Side-chain changes in a nanobody designed against ParE

The target was the plasmid stabilization system protein ParE, the toxin of a bacterial toxin-antitoxin pair. The site comprised a strand near its N terminus and the faces of two helices, which present a mixture of nonpolar, amide and acidic side chains. All structures and outcomes described here were computed, with each comparison drawn from a predicted complex and none from a measurement.

Target sequence: MYRISITAQAQAEADAAYAWMYEHISPIFAEKWYQQLFENIETLTRHPNRCPIASESHKFPVEIRELLYGRSKHSKHRILFTVADDVVQILYVRHTARDEEES

Starting nanobody sequence: QVQLQESGGGLVQAGGSLRLTCALSERPGRHYSMGWFRQPPGKEREFVASLRARDGSTHYTDSVKGRFTISRDNAENTLYLQMNSLKTEDTAVYYCAAIDPFSRVREDTVHYWGQGTQVTVSS

This is the structural model for those sequences.
Amino acid sequence: MYRISITAQAQAEADAAYAWMYEHISPIFAEKWYQQLFENIETLTRHPNRCPIASESHKFPVEIRELLYGRSKHSKHRILFTVADDVVQILYVRHTARDEEES
Amino acid sequence: QVQLQESGGGLVQAGGSLRLTCALSERPGRHYSMGWFRQPPGKEREFVASLRARDGSTHYTDSVKGRFTISRDNAENTLYLQMNSLKTEDTAVYYCAAIDPFSRVREDTVHYWGQGTQVTVSS
């Protein structure tokens, strides 16, 4: 089983997405999205290499994989992570439409 | 963005009690593991207590076991530190800390820090 480590950047991005959904969708939606985000991240404790390599992985010094998570177009996010030894490090939590265009 | 604000510090005589409060500004705070750290005068900041978000388990540094109790109120997004039988060695600036639910509690794993509240224990 792998251990999970969440970077400060990933945590900040998750919190920003929550805040946006809270204000622009609903408090109930935002709360469910946030809870389920961590449930999805927890699935990476097993078989994290099942997730495909991210399209922008070559731009990083390490191999980056992605796990897609979302309930709707407003909540569709990529969980970007790397695996080293027995640790899955969560690097980013980014909205799908925005993040593919920048790297 | 999560903001942490401590309160409840002050001057108290040895043997007395204080209750520190940490208000979390944002709704996702209930998903964090939370902790208290303290910085005694002239020393490095050190771990005091933690509360794990997922199972509610608590951990304490040895010097405060039996005297301090960490707790939280999920409805109020508030973390508490009940400090009983205070000693002069407990004098420090106390910091609230938010830690992701997966990391071990260490100063270098804290994502968000409070501003700190002074606790002074006089003899």
């Amino acid at each position: 089983m792998y251990r999970i480590s969440i970077t400060a950047q990933a945590q900040a991005e998750a919190d920003a997405a929550y805040a946006w959904m809270y204000e622009h969708i609903s408090p109930i939606f935002a709360e469910k999205w946030y809870q389920q985000l961590f449930e999805n991240i927890e699935t990476l404790t097993r078989h994290p290499n099942r997730c495909p390599i991210a399209s922008e992985s070559h731009k990083f010094p390490v191999e980056i994989r992605e796990l897609l998570y979302g309930r709707s177009k407003h909540s569709k996010h990529r969980i970007l992570f790397t695996v080293a030894d027995d640790v899955v490090q969560i690097l980013y939590v980014r909205h799908t439409a925005r993040d593919e265009e920048e790297s | 963005q999560v903001q942490l604000q401590e309160s409840g510090g002050g001057l108290v005589q040895a043997g007395g009690s204080l209750r520190l409060t940490c208000a979390l500004s944002e709704r996702p705070g209930r998903h964090y593991s939370m902790g208290w750290f303290r910085q005694p005068p002239g020393k490095e900041r050190e771990f005091v207590a933690s509360l794990r978000a997922r199972d509610g388990s608590t951990h304490y540094t040895d010097s405060v076991k039996g005297r301090f109790t960490i707790s939280r109120d999920n409805a109020e997004n508030t973390l508490y530190l009940q400090m009983n039988s205070l000693k002069t060695e407990d004098t420090a600036v106390y910091y609230c800390a938010a830690i992701d639910p997966f990391s071990r509690v260490r100063e270098d794993t804290v994502h968000y820090w409070g501003q700190g509240t002074q606790v002074t224990v006089s003899s």

Residues are numbered sequentially along each chain, without an antibody numbering scheme. In the starting model, the binder's CDR1 lay along the helices, CDR3 reached the strand, and Arg54 of CDR2 formed a salt bridge with target Glu42. Each trial was made on, and compared with, the best design so far, called the template.

Trial 1 changed serine 103 to phenylalanine in CDR3, and the modelled interaction became much weaker. The serine had only grazed target Ile4 and Ile6, and the variant could not be placed reliably. There may have been too little room for a ring beside the strand.

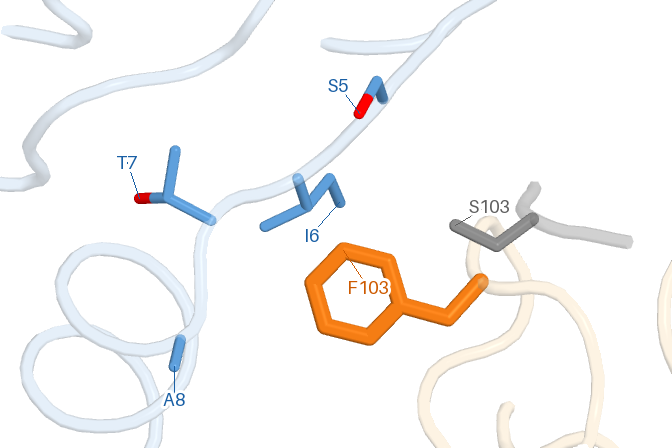
Serine 103 to phenylalanine near target Ser5, Ile6, Thr7 and Ala8, with the old side chain gray, the new one orange and target residues blue. Here and below, any dashes link polar atoms that lie close in one sampled model; a bond that most other predictions lack is treated as absent in the text.

In trial 2, tyrosine 32 to phenylalanine in CDR1 and histidine 111 to leucine in CDR3 greatly weakened the modelled interaction. The tyrosine had rested on target Gln11 and hydrogen-bonded to Asp15. The histidine had bonded to the backbone of target Ile6 and touched Thr7 and Gln11. Neither new side chain can form hydrogen bonds, but with no dependable pose the loss could not be divided between them.

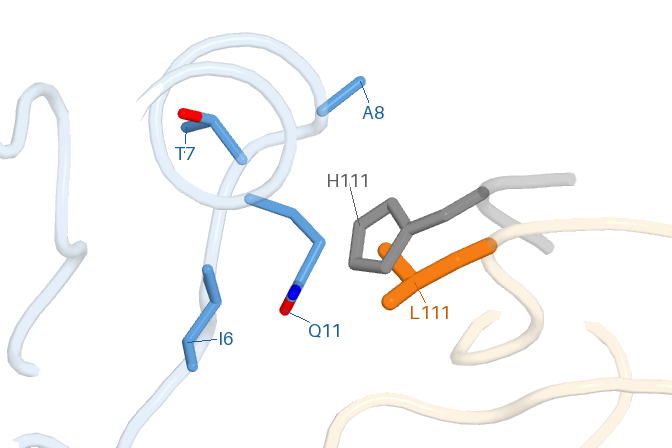
Histidine 111 to leucine beside target Ile6, Thr7, Ala8 and Gln11.

Trial 3 combined tyrosine 32 to leucine with proline 101 to tryptophan in CDR3, giving a weaker modelled interaction. The proline had lain against target Phe38, and the variant's position was uncertain. Removing the ring at 32 or replacing a compact, rigid loop residue with a bulky one could each have been responsible.

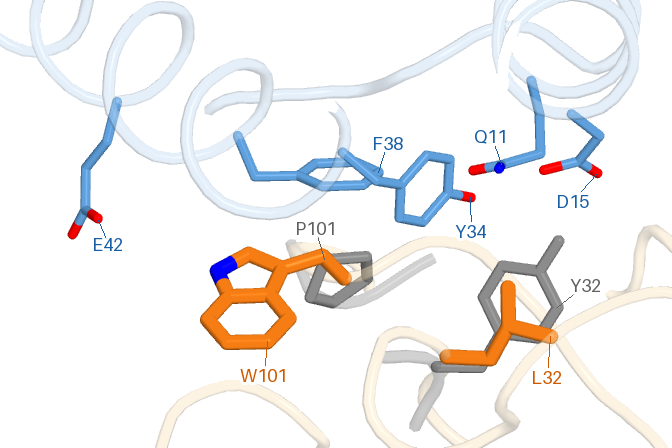
Tyrosine 32 to leucine and proline 101 to tryptophan, with target Gln11, Asp15, Tyr34, Phe38 and Glu42.

Trial 4 made tyrosine 32 to phenylalanine alone, and the modelled interaction grew stronger. The ring stayed on target Gln11 while the hydrogen bond to Asp15 disappeared. That bond was evidently dispensable here, although the contacts did not explain the gain. The result also implicated the leucine at 111 in the loss in trial 2. This variant became the template.

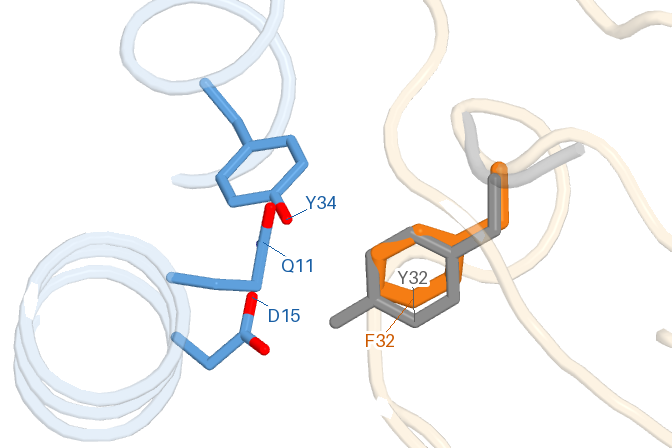
Tyrosine 32 to phenylalanine near target Gln11, Asp15 and Tyr34.

With phenylalanine 102 to tryptophan in trial 5, the modelled interaction was far weaker. This CDR3 phenylalanine had nestled among target Ile4, Ile6, Phe38, Ile41 and Glu42, a largely nonpolar pocket between strand and helix. No credible pose was found for the variant, suggesting that the larger indole fitted the pocket poorly.

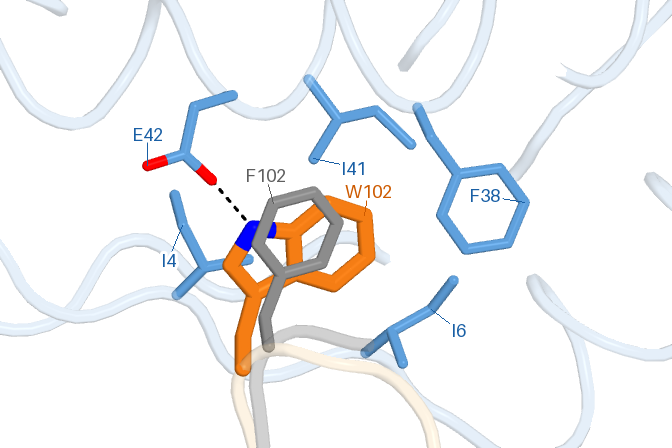
Phenylalanine 102 to tryptophan among target Ile4, Ile6, Phe38, Ile41 and Glu42.

Trial 6 paired phenylalanine 102 to tyrosine with histidine 111 to glutamate, and the modelled interaction weakened sharply. The binding mode was left unresolved. Tyrosine would bring a hydroxyl into the nonpolar pocket, while glutamate would put a negative charge where histidine had bonded to the backbone of target Ile6. Either might have been costly.

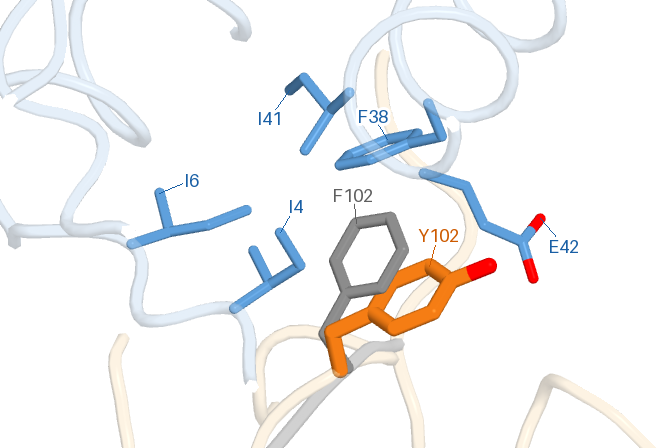
Phenylalanine 102 to tyrosine, laid onto the earlier design's pose, with target Ile4, Ile6, Phe38, Ile41 and Glu42.

Tyrosine 112 to glutamine in CDR3, the change in trial 7, left the modelled interaction much weaker. The tyrosine had leaned on target Gln11 and hydrogen-bonded to Asp15, and the variant had no well-defined pose. Glutamine can also donate a hydrogen bond, but it is shorter and more flexible, and may have lacked the reach or packing surface of tyrosine.

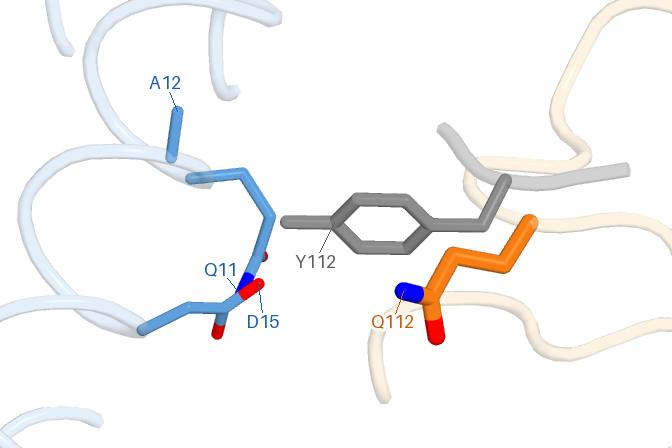
Tyrosine 112 to glutamine near target Gln11, Ala12 and Asp15.

Trial 8 introduced proline 28 to threonine in CDR1 and threonine 109 to serine in CDR3, and the modelled interaction became much stronger. The threonine at 28 kept the proline's contacts with target Tyr18 and Tyr34, and neither residue at 109 touched the target consistently. The differences lay elsewhere. Binder His31 exchanged a hydrogen bond to target Glu31 for one to Gln11 and gained contact with Phe38, and binder Asp100 bonded to the backbone of target Ile6. Binder Pro101 lost contact with target Phe38, as did binder Phe102 with Ile41. Removing the proline may have let CDR1 settle differently, but neither change was tested alone. Both were carried forward.

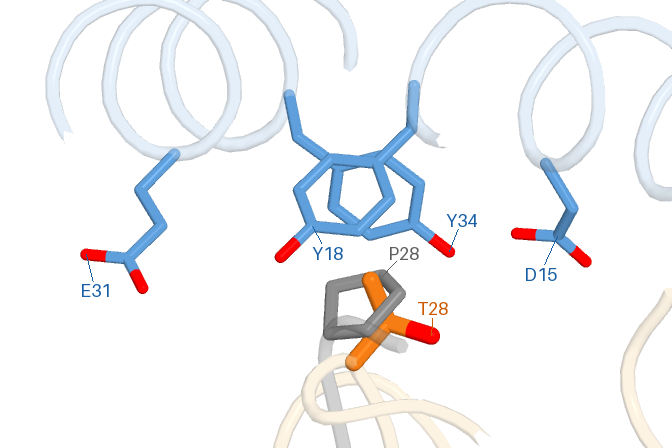
Proline 28 to threonine beside target Asp15, Tyr18, Glu31 and Tyr34.

In trial 9, threonine 28 to histidine and phenylalanine 102 to valine made the modelled interaction weaker. The histidine retained the contacts with target Tyr18 and Tyr34 and added a hydrogen bond to Asp15. The valine still met target Ile4, Phe38 and Glu42 but no longer reached Ile6. Binder His31 also returned to target Glu31, giving up Gln11 and Phe38, although binder Pro101 regained Phe38. An underfilled pocket or the shift in CDR1 may have outweighed the new contacts.

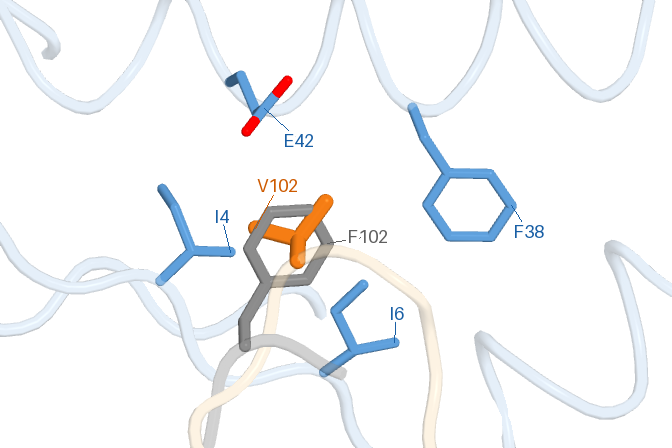
Phenylalanine 102 to valine among target Ile4, Ile6, Phe38 and Glu42.

Trial 10 changed arginine 27 to phenylalanine in CDR1 and histidine 111 to aspartate, with a large drop in the strength of the modelled interaction. The arginine had only brushed target Tyr18, whereas the histidine had bonded to the backbone of Ile6 and lain against Ile6, Thr7, Ala8 and Gln11. The variant could not be positioned with confidence. Loss of the histidine seemed the likelier cause, though the pairing left this open.

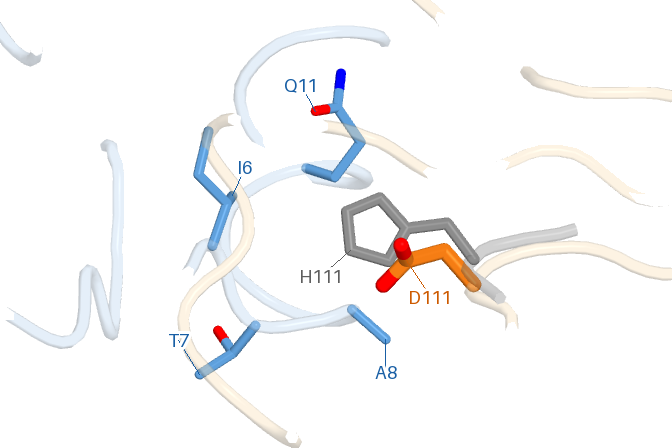
Histidine 111 to aspartate, laid onto the earlier design's pose, with target Ile6, Thr7, Ala8 and Gln11.

Phenylalanine 32 to valine and tyrosine 112 to phenylalanine, in trial 11, produced a far weaker modelled interaction. Together they removed the ring on target Gln11 and the hydroxyl bonded to Asp15. The binder moved to a different pose, with the valine against target Lys59 and Phe60 and the new phenylalanine against Phe60, Pro61, Val62 and Leu91. These contacts probably reflected loss of the original fit more than a useful second site.

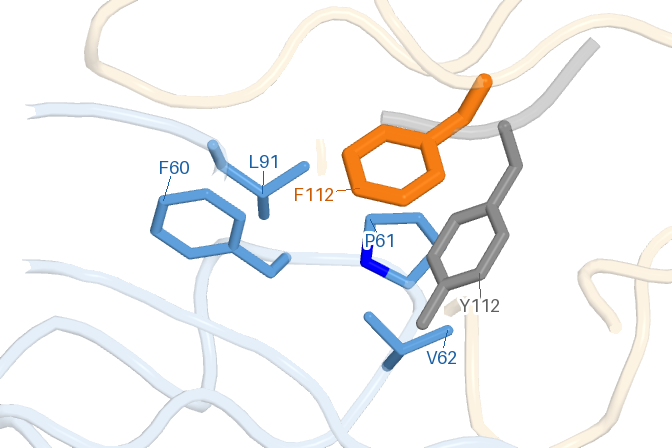
Tyrosine 112 to phenylalanine, with the old binder laid onto the new pose near target Phe60, Pro61, Val62 and Leu91.

Trial 12 combined aspartate 100 to asparagine in CDR3 with phenylalanine 102 to tryptophan, and the modelled interaction was much weaker. The aspartate had touched target Ile6 and bonded to its backbone, and the phenylalanine had occupied the pocket. No reliable pose emerged. Because the tryptophan had been damaging alone, little could be concluded about the asparagine.

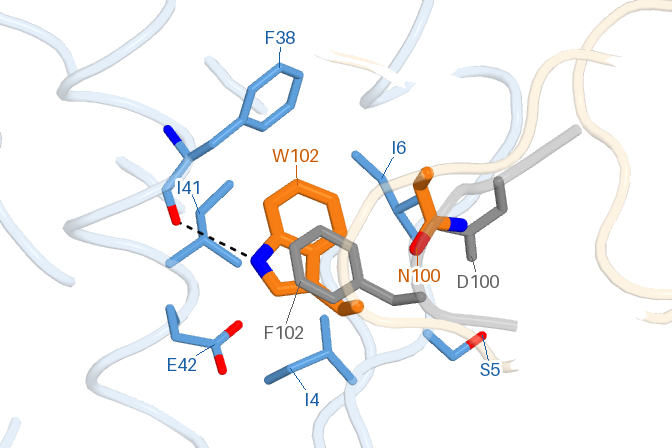
Aspartate 100 to asparagine and phenylalanine 102 to tryptophan, with target Ile4, Ser5, Ile6, Phe38, Ile41 and Glu42.

In trial 13, phenylalanine 32 to tyrosine and aspartate 100 to glycine weakened the modelled interaction severely. The phenylalanine had rested on target Gln11 and the aspartate on Ile6, but the variant's placement was uncertain. Since tyrosine 32 had been accommodated in the starting design, suspicion fell on the glycine, which removed a side chain at the strand and may have loosened CDR3.

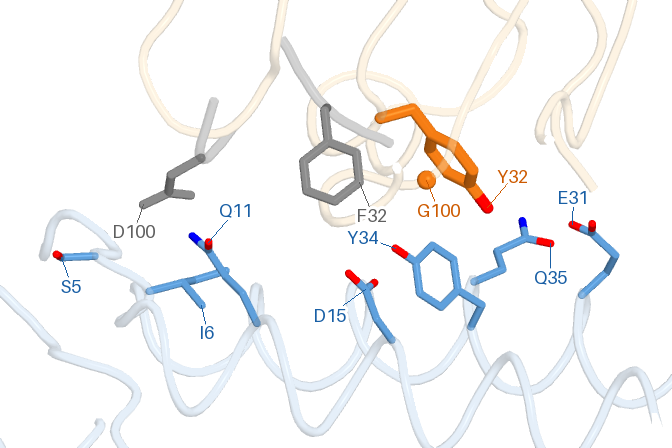
Phenylalanine 32 to tyrosine and aspartate 100 to glycine, with target Ser5, Ile6, Gln11, Asp15, Glu31, Tyr34 and Gln35.

Trial 14 made glutamate 26 to tyrosine in CDR1 and aspartate 100 to glutamate, and the modelled interaction became far weaker. The glutamate at 26 had made only marginal contact with target Tyr18, and the variant lacked a trustworthy pose. Lengthening residue 100 while keeping its charge may have spoiled the bond to the backbone of target Ile6, although the new tyrosine could also have contributed.

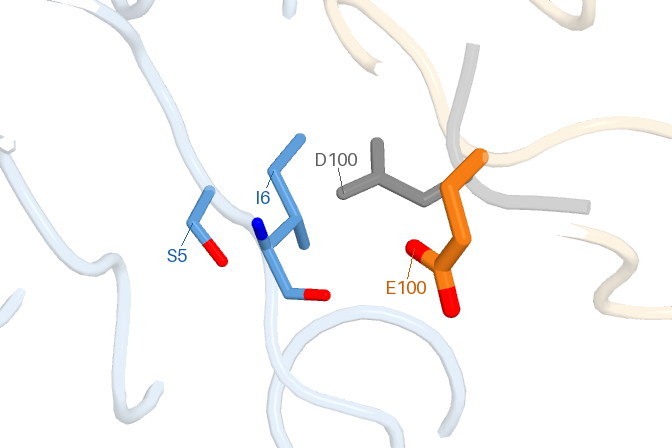
Aspartate 100 to glutamate beside target Ser5 and Ile6.

Phenylalanine 102 to leucine, made alone in trial 15, greatly weakened the modelled interaction. The ring had contacted target Ile4, Ile6, Phe38 and Glu42, and the variant could not be placed reliably. Nonpolar character alone thus appeared insufficient, and the pocket probably suited the size and flat shape of phenylalanine. The contacts did not explain why the valine variant of trial 9 had kept a pose.

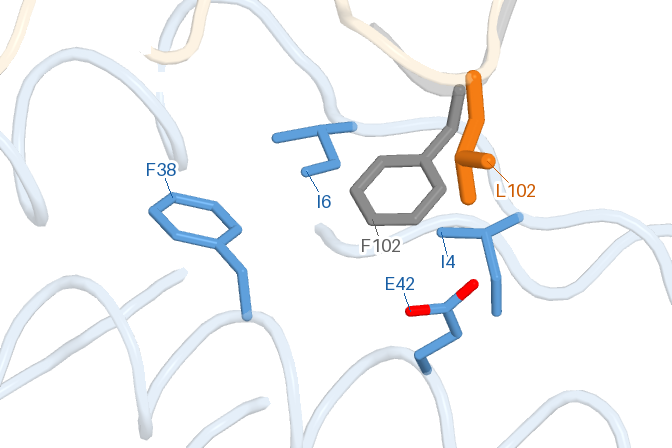
Phenylalanine 102 to leucine, laid onto the earlier design's pose, with target Ile4, Ile6, Phe38 and Glu42.

Trial 16 changed histidine 31 to tryptophan and phenylalanine 32 to tyrosine, both in CDR1, and the modelled interaction grew stronger. The tryptophan kept the histidine's contacts with target Tyr34 and Phe38, extended to Glu31 and Gln35, and bonded to Gln11 through a backbone hydrogen bond. The tyrosine stayed on target Gln11 and added packing and a hydrogen bond to Asp15, while binder Tyr112 lost its own bond to that residue. Binder Arg27 also settled against target Tyr18 and Tyr22. Broader coverage of the helix by the indole was a plausible source of the gain, but the changes were not separated. Both were kept.

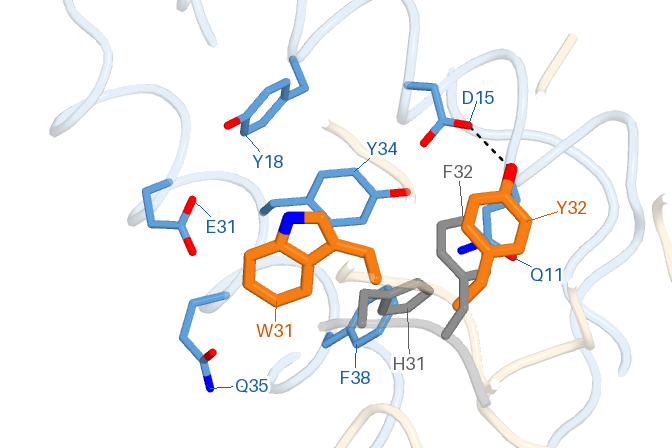
Histidine 31 to tryptophan and phenylalanine 32 to tyrosine, with target Gln11, Asp15, Tyr18, Glu31, Tyr34, Gln35 and Phe38.

This variant was the best overall, with a confidently predicted interface and a modelled interaction much stronger than at the start. Its net changes were proline 28 to threonine, histidine 31 to tryptophan and threonine 109 to serine, position 32 having returned to tyrosine.

Final nanobody sequence: QVQLQESGGGLVQAGGSLRLTCALSERTGRWYSMGWFRQPPGKEREFVASLRARDGSTHYTDSVKGRFTISRDNAENTLYLQMNSLKTEDTAVYYCAAIDPFSRVREDSVHYWGQGTQVTVSS

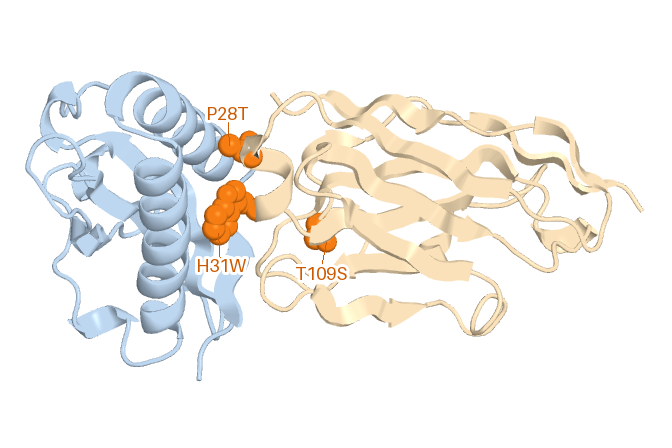
The whole final complex, with the target pale blue, the binder pale orange and side chains that differ from the start as orange spheres.

Taken together, the predictions favored phenylalanine at binder position 102, filling the pocket formed by target Ile4, Ile6, Phe38, Ile41 and Glu42. They favored Asp100 and His111 as hydrogen-bond partners for the backbone of target Ile6, although these were replaced only alongside other changes. Along the helices, the preferred combination was threonine at 28 against target Asp15, Tyr18 and Tyr34, tryptophan at 31 across Tyr34 and Phe38, and an aromatic ring at 32 on Gln11, with the value of its hydroxyl apparently depending on context. Tyrosine was favored at 112, even though it made no steady contact in the final model. Binder Arg30 and Arg54 formed salt bridges with target Glu31 and Glu42 but were never varied. The predictions argued against resizing residue 102, placing a bulky ring at 103 and, less certainly, giving up the ring at 32 or the polar side chains that held the strand.